Our target was an 8-oxo-dGTP diphosphatase from Bacillota, with this sequence: MSKAEKTIITNMCMIENDKGQILIQDRVSSNWPGVTFPGGKVEKNESFVDSVIREVFEEIGLVIKNPQICGTKQFQTEDDERYIVLMYKTNQYSGNLRSSDEGEVFWIDKYELGTYNLANDFNEMFRVMDSDTLSEFYYDESWNVQLK

We started from this 64-residue minibinder: MSEFLKRIVARVEKLNGGLPGFPEIMEKVVRDMEENGNLPDDDDEAAAFLAHEFMKEFNYVQSQ

Predicted structure:
């Protein structure tokens, strides 16, 4: 019997400039208005690094370099698939920011993050991404957040 | 309630619908999301987040 598990692998990237500000995207065309980091789904036959570089370029116009894993978010879907968010960070980028029909992009100070309309779990994701000691955001079987 | 939110609620009902008070608790959670919510726009992440919000409210109600 196969022990393989169906998986969905996605990414997001926290991009930091030389002032220590982080880049956010305010999505006006989503089902819910709100701010997030750029990212998306890893495509078939695509490397994880290539995927996050592609998603950032497609969504906001920057060409990032040397993205580093800084955490993961994962849970089981109701269809028993393992959903994985690969959380990257980088301070190396080139090109020009590009707002799109899907939303504006802009730099903020990290302390301003709480003034934006964020998904409730974004604070815990950010805590993992910005930490030297945390590696994981996990929704357990009771849907409680576990930071590890 | 939007078509997106209806779809996500249906997924959470598969997960948590057997818990005591699900309809009333979910109604409150949905109302709060409609007023103040910022739901992830990916269906799987949205369902996980809504399930988490439901469990927070469920646990609060159970503690009263």
């Amino acid at each position: 019997m196969s022990k393989a598990e169906k998986t969905i692998i996605t990414n997001m990237c926290m991009i930091e400039n030389d002032k220590g500000q982080i880049l956010i995207q305010d999505r006006v065309s989503s089902n819910w208005p709100g701010v997030t980091f750029p990212g998306g789904k890893v495509e078939k036959n695509e490397s994880f690094v290539d995927s996050v570089i592609r998603e950032v370029f497609e969504e906001i116009g920057l060409v990032i370099k040397n993205p580093q894993i800084c955490g993961t978010k994962q849970f089981q879907t109701e269809d028993d698939e393992r959903y994985i968010v690969l959380m990257y960070k980088t301070n190396q980028y080139s090109g020009n920011l590009r707002s799109s029909d899907e939303g504006e992009v802009f730099w903020i100070d990290k302390y301003e993050l709480g003034t934006y309309n964020l998904a409730n779990d974004f604070n815990e994701m950010f805590r993992v991404m910005d930490s030297d000691t945390l590696s994981e955001f996990y929704y357990d079987e009771s849907w409680n957040v576990q930071l590890k | 309630m939007s078509e997106f939110l209806k779809r996500i609620v249906a997924r959470v009902e598969k997960l948590n619908g057997g818990l005591p008070g699900f309809p009333e608790i979910m109604e409150k959670v949905v109302r709060d999301m409609e007023e103040n919510g910022n739901l992830p726009d990916d269906d799987d992440e949205a369902a996980a987040f809504l399930a988490h919000e439901f469990m927070k409210e469920f646990n609060y109600v159970q503690s009263q």

All structures and binding effects here were computed; none were measured.

The site centered on target strands bearing K73, F75, Y83, Y139 and W143, flanked by loops carrying W32, E78 and N120. The binder laid its third helix across the strands, while its first helix and the loop around position 40 reached the flanks.

## Mutant 1: D44L+H52I+K56T

When D44L+H52I+K56T was modeled, the complex was strongly destabilized relative to the starting design, our baseline. In that design, H52 lay against the target's Y139, W143 and V145 and hydrogen-bonded to the W143 backbone, which an isoleucine side chain cannot do. D44 rested on target T77 and Y83, and K56 grazed N120. No reliable pose emerged, so the cause stayed open.

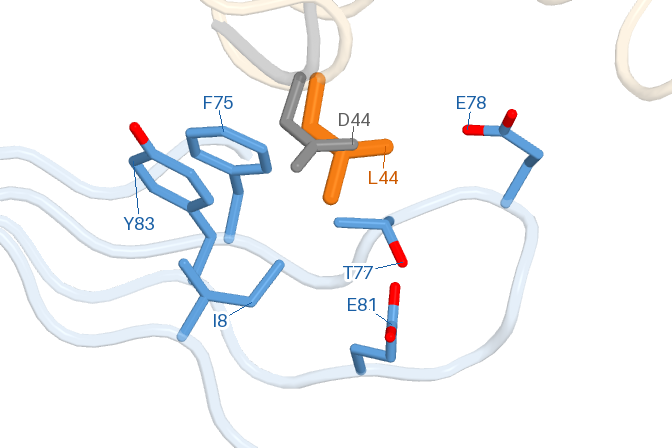
D44L on the baseline pose near target T77, E78 and Y83, with the old side chain gray, the new orange and target residues blue. Each close-up shows one of several predicted models, with close polar atoms joined by dashes; the discussion ignores those that don't recur across predictions.

## Mutant 2: L39A

With L39A in place, the target was predicted to be engaged about as well as by the baseline, which we kept. Alanine still touched the target's W32, suggesting that this loop position did not need leucine's bulk.

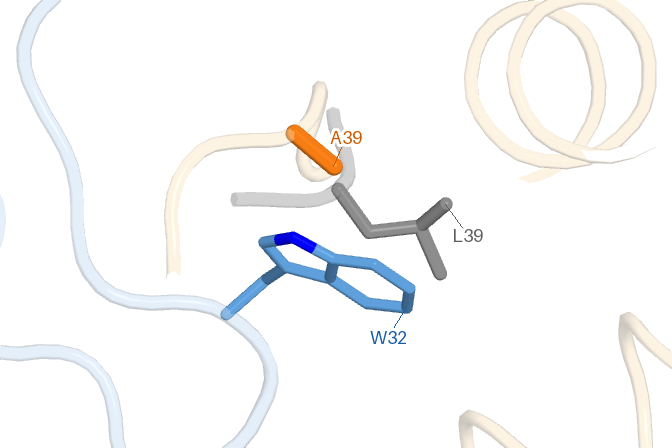
L39A beside target W32.

## Mutant 3: P40V+D41S

The binder was changed by P40V+D41S, and predicted binding was impaired. Neither residue at 40 touched the target steadily, but D41 had formed a salt bridge with target R27 and leaned on S30. Serine only brushed N31, and the pose shifted. Losing either the charge or proline's rigidity could have been responsible.

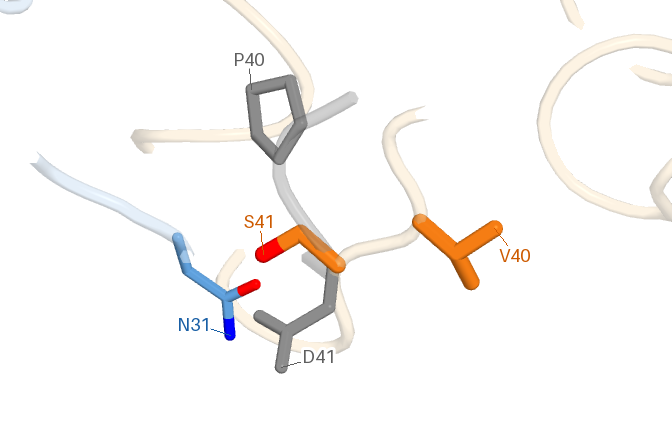
P40V and D41S near target N31, with the old binder laid onto the new pose.

## Mutant 4: E45D+A48L

Following E45D+A48L, the modeled complex was far less stable, with no dependable pose. E45 had made a salt bridge to target K73 and a hydrogen bond to Y83, while A48 nestled among F75, Y139 and W143. The shorter aspartate may have fallen short, or leucine may have crowded those rings.

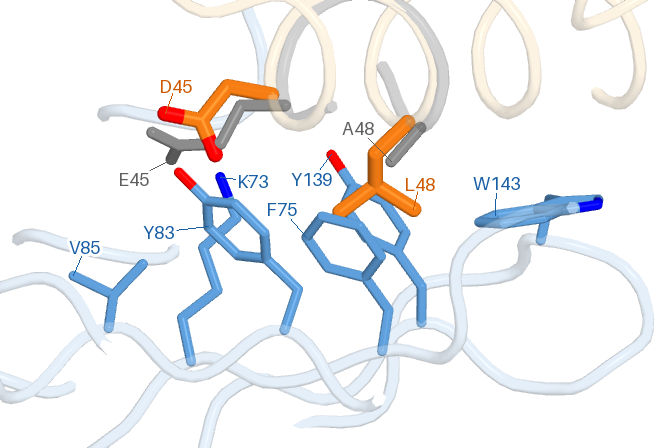
E45D and A48L on the baseline pose, among target K73, F75, Y83, Y139 and W143.

## Mutant 5: F49Y

Between F49Y and the baseline, predicted binding was roughly a tie. Phenylalanine had rested against target N120 and D121. Tyrosine hydrogen-bonded to N120, but the binder's E53 lost its own bond to that residue, perhaps making an even trade. The baseline stayed.

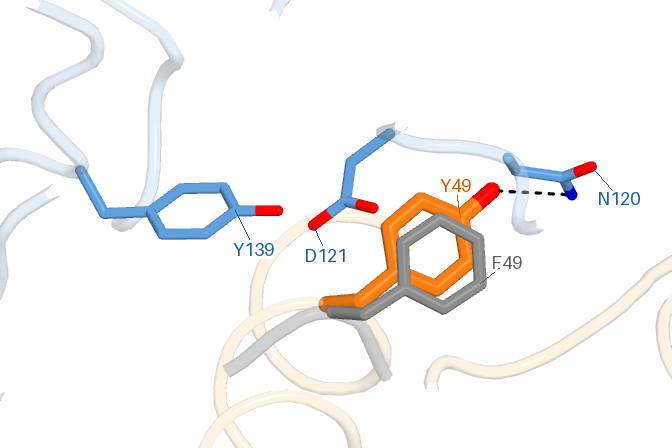
F49Y near target N120, D121 and Y139.

## Mutant 6: F4S+E45P

F4S+E45P probably left the binder holding the target far less tightly, and the prediction gave no trustworthy pose. Serine removed the first-helix ring that had touched target N31. Proline removed the acid serving K73 and Y83, and may also have distorted the third helix.

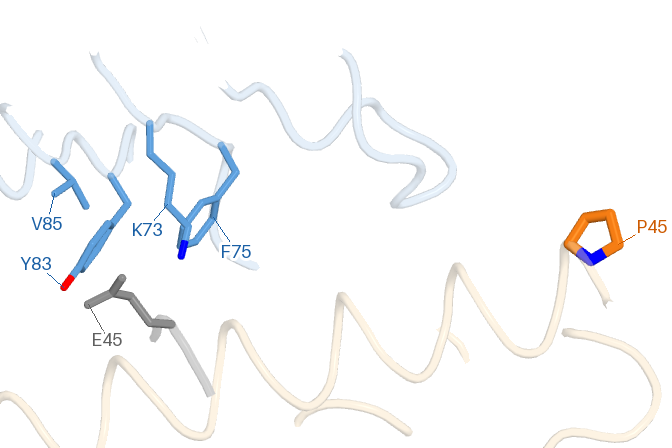
E45P on the baseline pose, near target K73, F75 and Y83.

## Mutant 7: R11K+D44R

When R11K+D44R was modeled, the complex was greatly destabilized and its pose uncertain. R11 had paired with the target's E78, while D44 sat near the like charges of E78 and E81. Arginine at 44 might have seemed complementary, but its length or the change at 11 may have outweighed that.

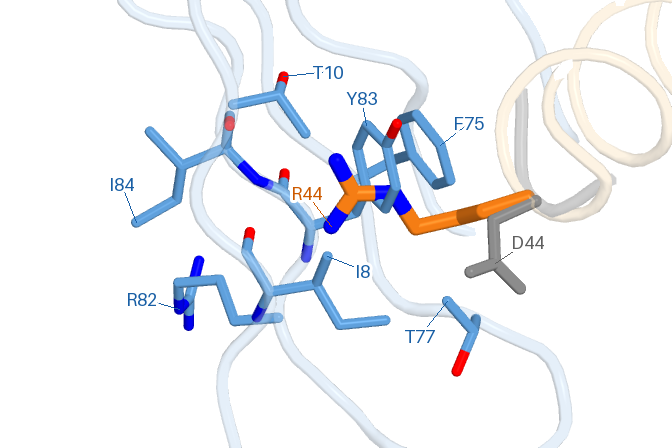
D44R on the baseline pose, near target I8, F75, T77 and Y83.

## Mutant 8: L39F+H52G

With L39F+H52G in place, predicted engagement was worse than the baseline's. Phenylalanine kept the contact with target W32. Glycine, however, barely reached W143, giving up histidine's hydrogen bond and its packing against Y139 and V145. That made position 52 the likelier cause.

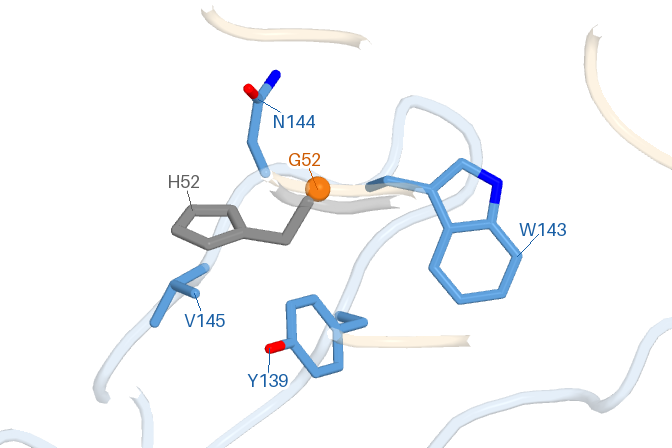
H52G beside target Y139, W143 and V145.

## Mutant 9: N59R

The binder was changed by N59R, with no net effect on predicted binding. Asparagine had hardly touched the target's N144, and the longer arginine hydrogen-bonded to it. Elsewhere, though, binder N38 lost its packing against N117, and E53 its bond to N120. We kept the baseline.

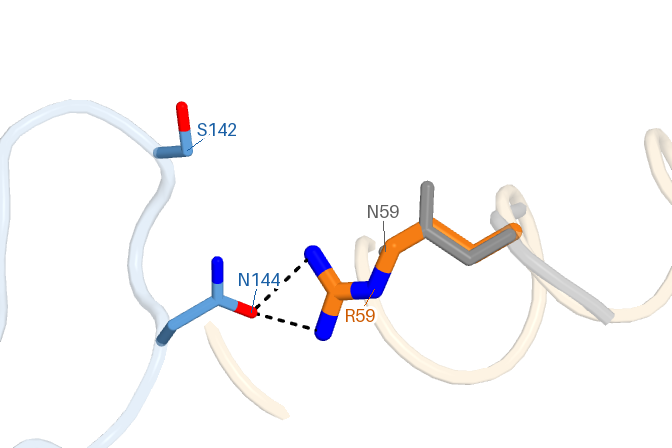
N59R near target S142 and N144.

## Mutant 10: L15M+D44Y

Following L15M+D44Y, the complex was predicted to be more stable. Methionine kept leucine's contacts with target E78 and W143. Tyrosine kept those with T77 and Y83, added I8, and removed a negative charge near E78 and E81. Relieved repulsion was plausible, though neither substitution was tested alone, and mutant 1 had also removed that charge. This became the baseline.

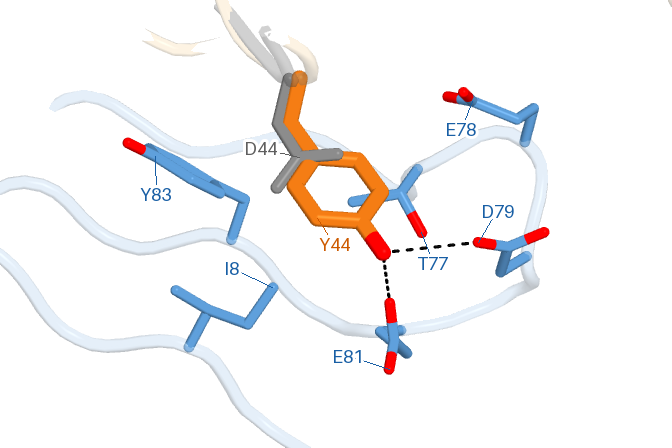
D44Y among target I8, T77, E78, E81 and Y83.

## Mutant 11: N38R+L39R+F49Y

Comparing N38R+L39R+F49Y with the baseline, predicted binding heavily favored the baseline. N38 had hydrogen-bonded to the target backbone at P33 and L118, and arginine kept only the L118 bond. R39 still touched W32, while Y49 lay against A119 and D121. Since F49Y alone had been neutral earlier, suspicion fell on the long, charged loop residues.

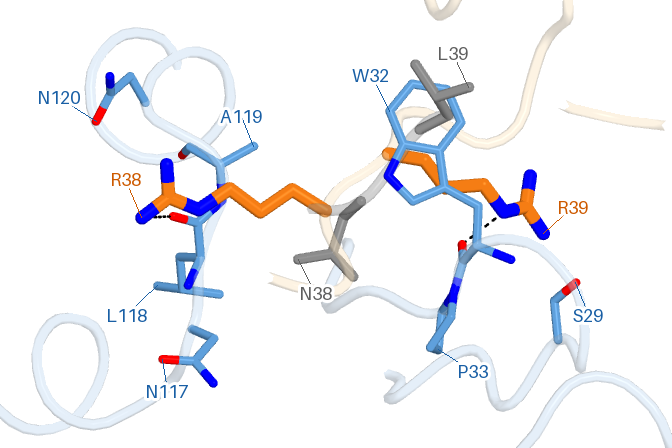
N38R and L39R near target W32, P33, L118 and A119.

## Mutant 12: Y44A+E53R+N59R

Y44A+E53R+N59R probably left the binder holding the target more tightly, and it became the baseline. Alanine retained only the contact with target Y83, so tyrosine's ring appeared dispensable. R53 grazed N120, R59 hydrogen-bonded to N144, and the binder's K14 gained a salt bridge with target D79. N59R alone had been neutral earlier, and no single substitution could take the credit.

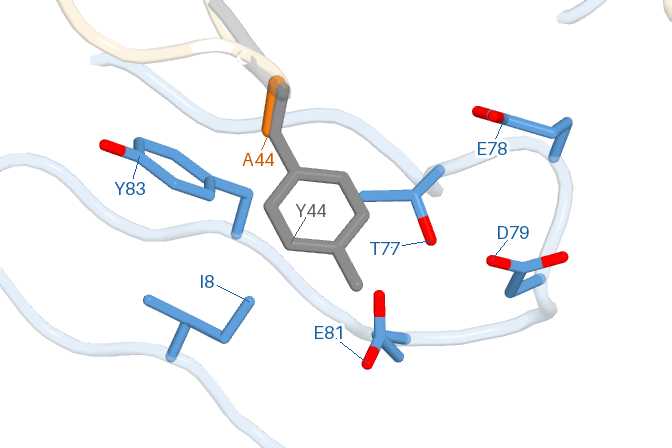
Y44A near target I8, T77 and Y83.

## Mutant 13: A51K

When A51K was modeled, the complex was sharply destabilized. Lysine touched the target's W143, as alanine had, but the binder's M15 lost its contact with that ring. A new hydrogen bond from R59 to the target's S142 backbone did not compensate. A long, charged side chain apparently disturbed the packing around W143.

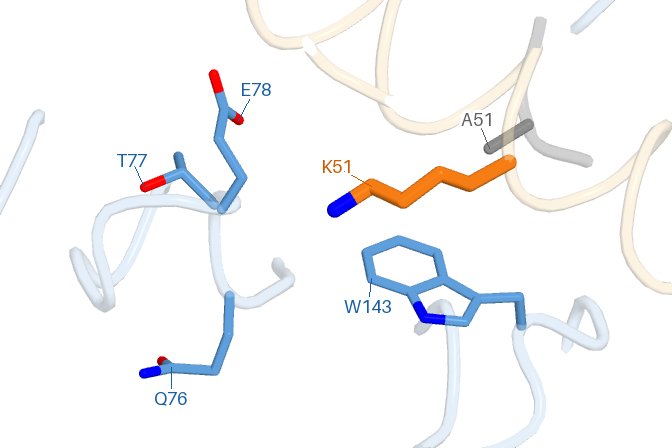
A51K near target T77, E78 and W143.

## Mutant 14: A44P+E45K

With A44P+E45K in place, predicted engagement was far worse than the baseline's, and no convincing pose was found. Lysine put a positive charge where E45 had paired with target K73, inviting repulsion. Proline replaced the alanine resting on Y83 and may have strained the helix.

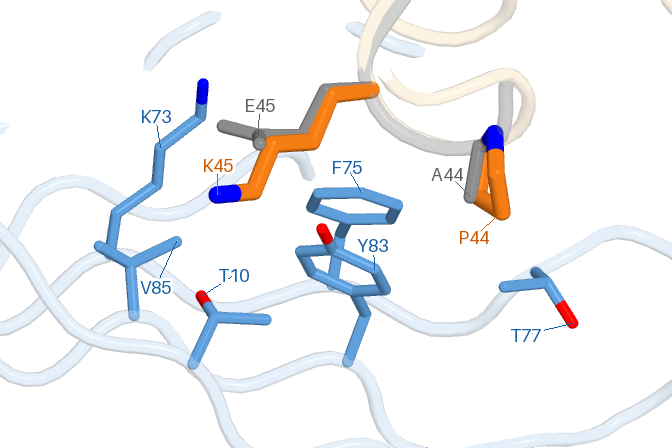
A44P and E45K on the baseline pose, near target K73, F75 and Y83.

## Mutant 15: F49Y+R59K

The binder was changed by F49Y+R59K, and predicted binding was essentially unaltered. Tyrosine touched target N120 but no longer D121, while lysine preserved arginine's hydrogen bond to N144. Both conservative swaps seemed tolerated, and the baseline stood.

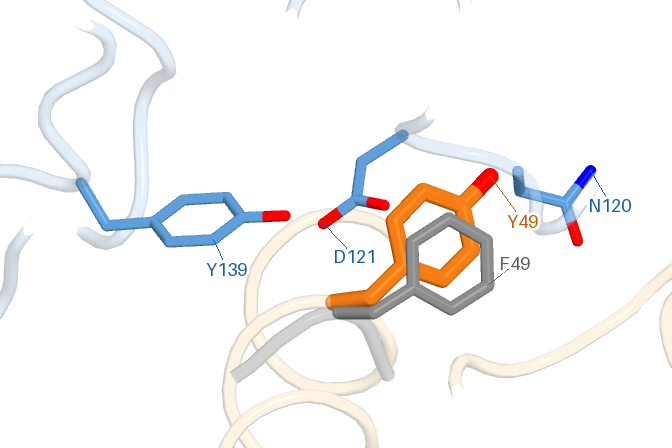
F49Y beside target N120, D121 and Y139.

## Mutant 16: D42W+E45D

Following D42W+E45D, the computed complex was much less stable and its pose unreliable. D42 and E45 had both hydrogen-bonded to the target's Y83, and E45 had also reached K73. A bulky ring and a shortened acid may have dismantled this polar network.

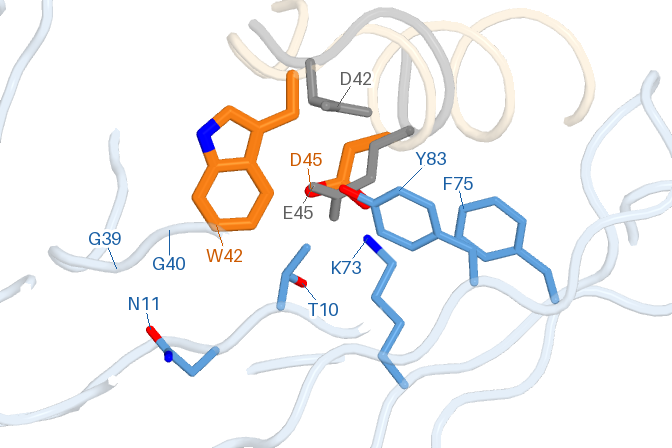
D42W and E45D near target K73, F75 and Y83.

## Mutant 17: R11M

Between R11M and the baseline, the predicted binding advantage went to the baseline. Methionine still lay against the target's E78 but could not form arginine's salt bridge. This lone substitution suggested that the charge pairing mattered beyond simple packing.

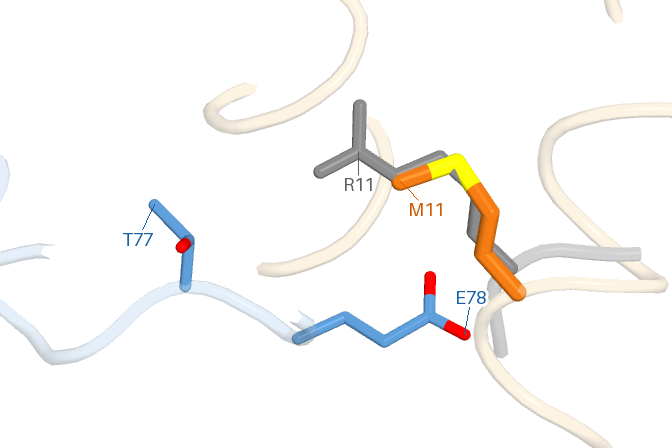
R11M beside target T77 and E78.

## Mutant 18: F49I

F49I probably left the binder holding the target more tightly, and we kept it. Isoleucine touched target N120 and D121 just as phenylalanine had, so local contacts did not explain the gain. Elsewhere, binder D41 gained packing against S30 and a hydrogen bond to the N31 backbone, perhaps because the smaller side chain let the binder settle differently.

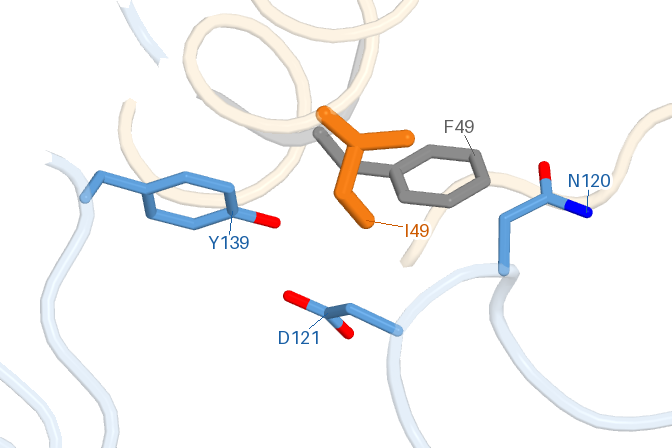
F49I near target N120, D121 and Y139.

## What the target wanted

The best design carried L15M+D44A+F49I+E53R+N59R. It had a confidently modeled interface and was predicted to bind far better than the starting design.

Its sequence was: MSEFLKRIVARVEKMNGGLPGFPEIMEKVVRDMEENGNLPDDDAEAAAILAHRFMKEFRYVQSQ

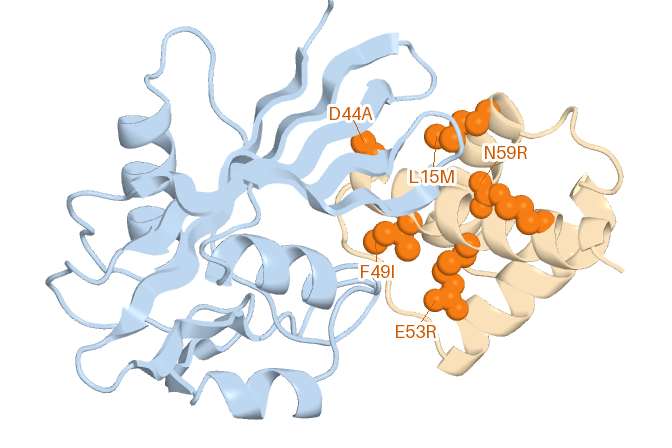
The final complex, with the target pale blue, the binder pale orange and side chains differing from the start as orange spheres.

At the center, the predictions favored glutamate at binder position 45, reaching target K73 and Y83, with aspartate at 42 pairing with K41. Every mutant altering E45 fared far worse, though each carried another substitution. Against the target's aromatic patch of F75, Y139 and W143, they favored alanines at 48 and 51 and histidine at 52, with methionines at 15 and 55 also touching W143.

Around the edges, they favored arginine at 11 for target E78, isoleucine at 49 against N120 and D121, and an uncharged alanine at 44. The binder's loop kept N38 and D41 for hydrogen bonding, whereas position 39 tolerated alanine and 59 accepted asparagine, arginine or lysine.

The clearest things to avoid, according to the predictions, were lysine at 51 and losing the positive charge at 11. Combined substitutions also cautioned against prolines at 44 or 45, bulk at 42 or 48, arginines at 38, 39 or 44, and replacing H52.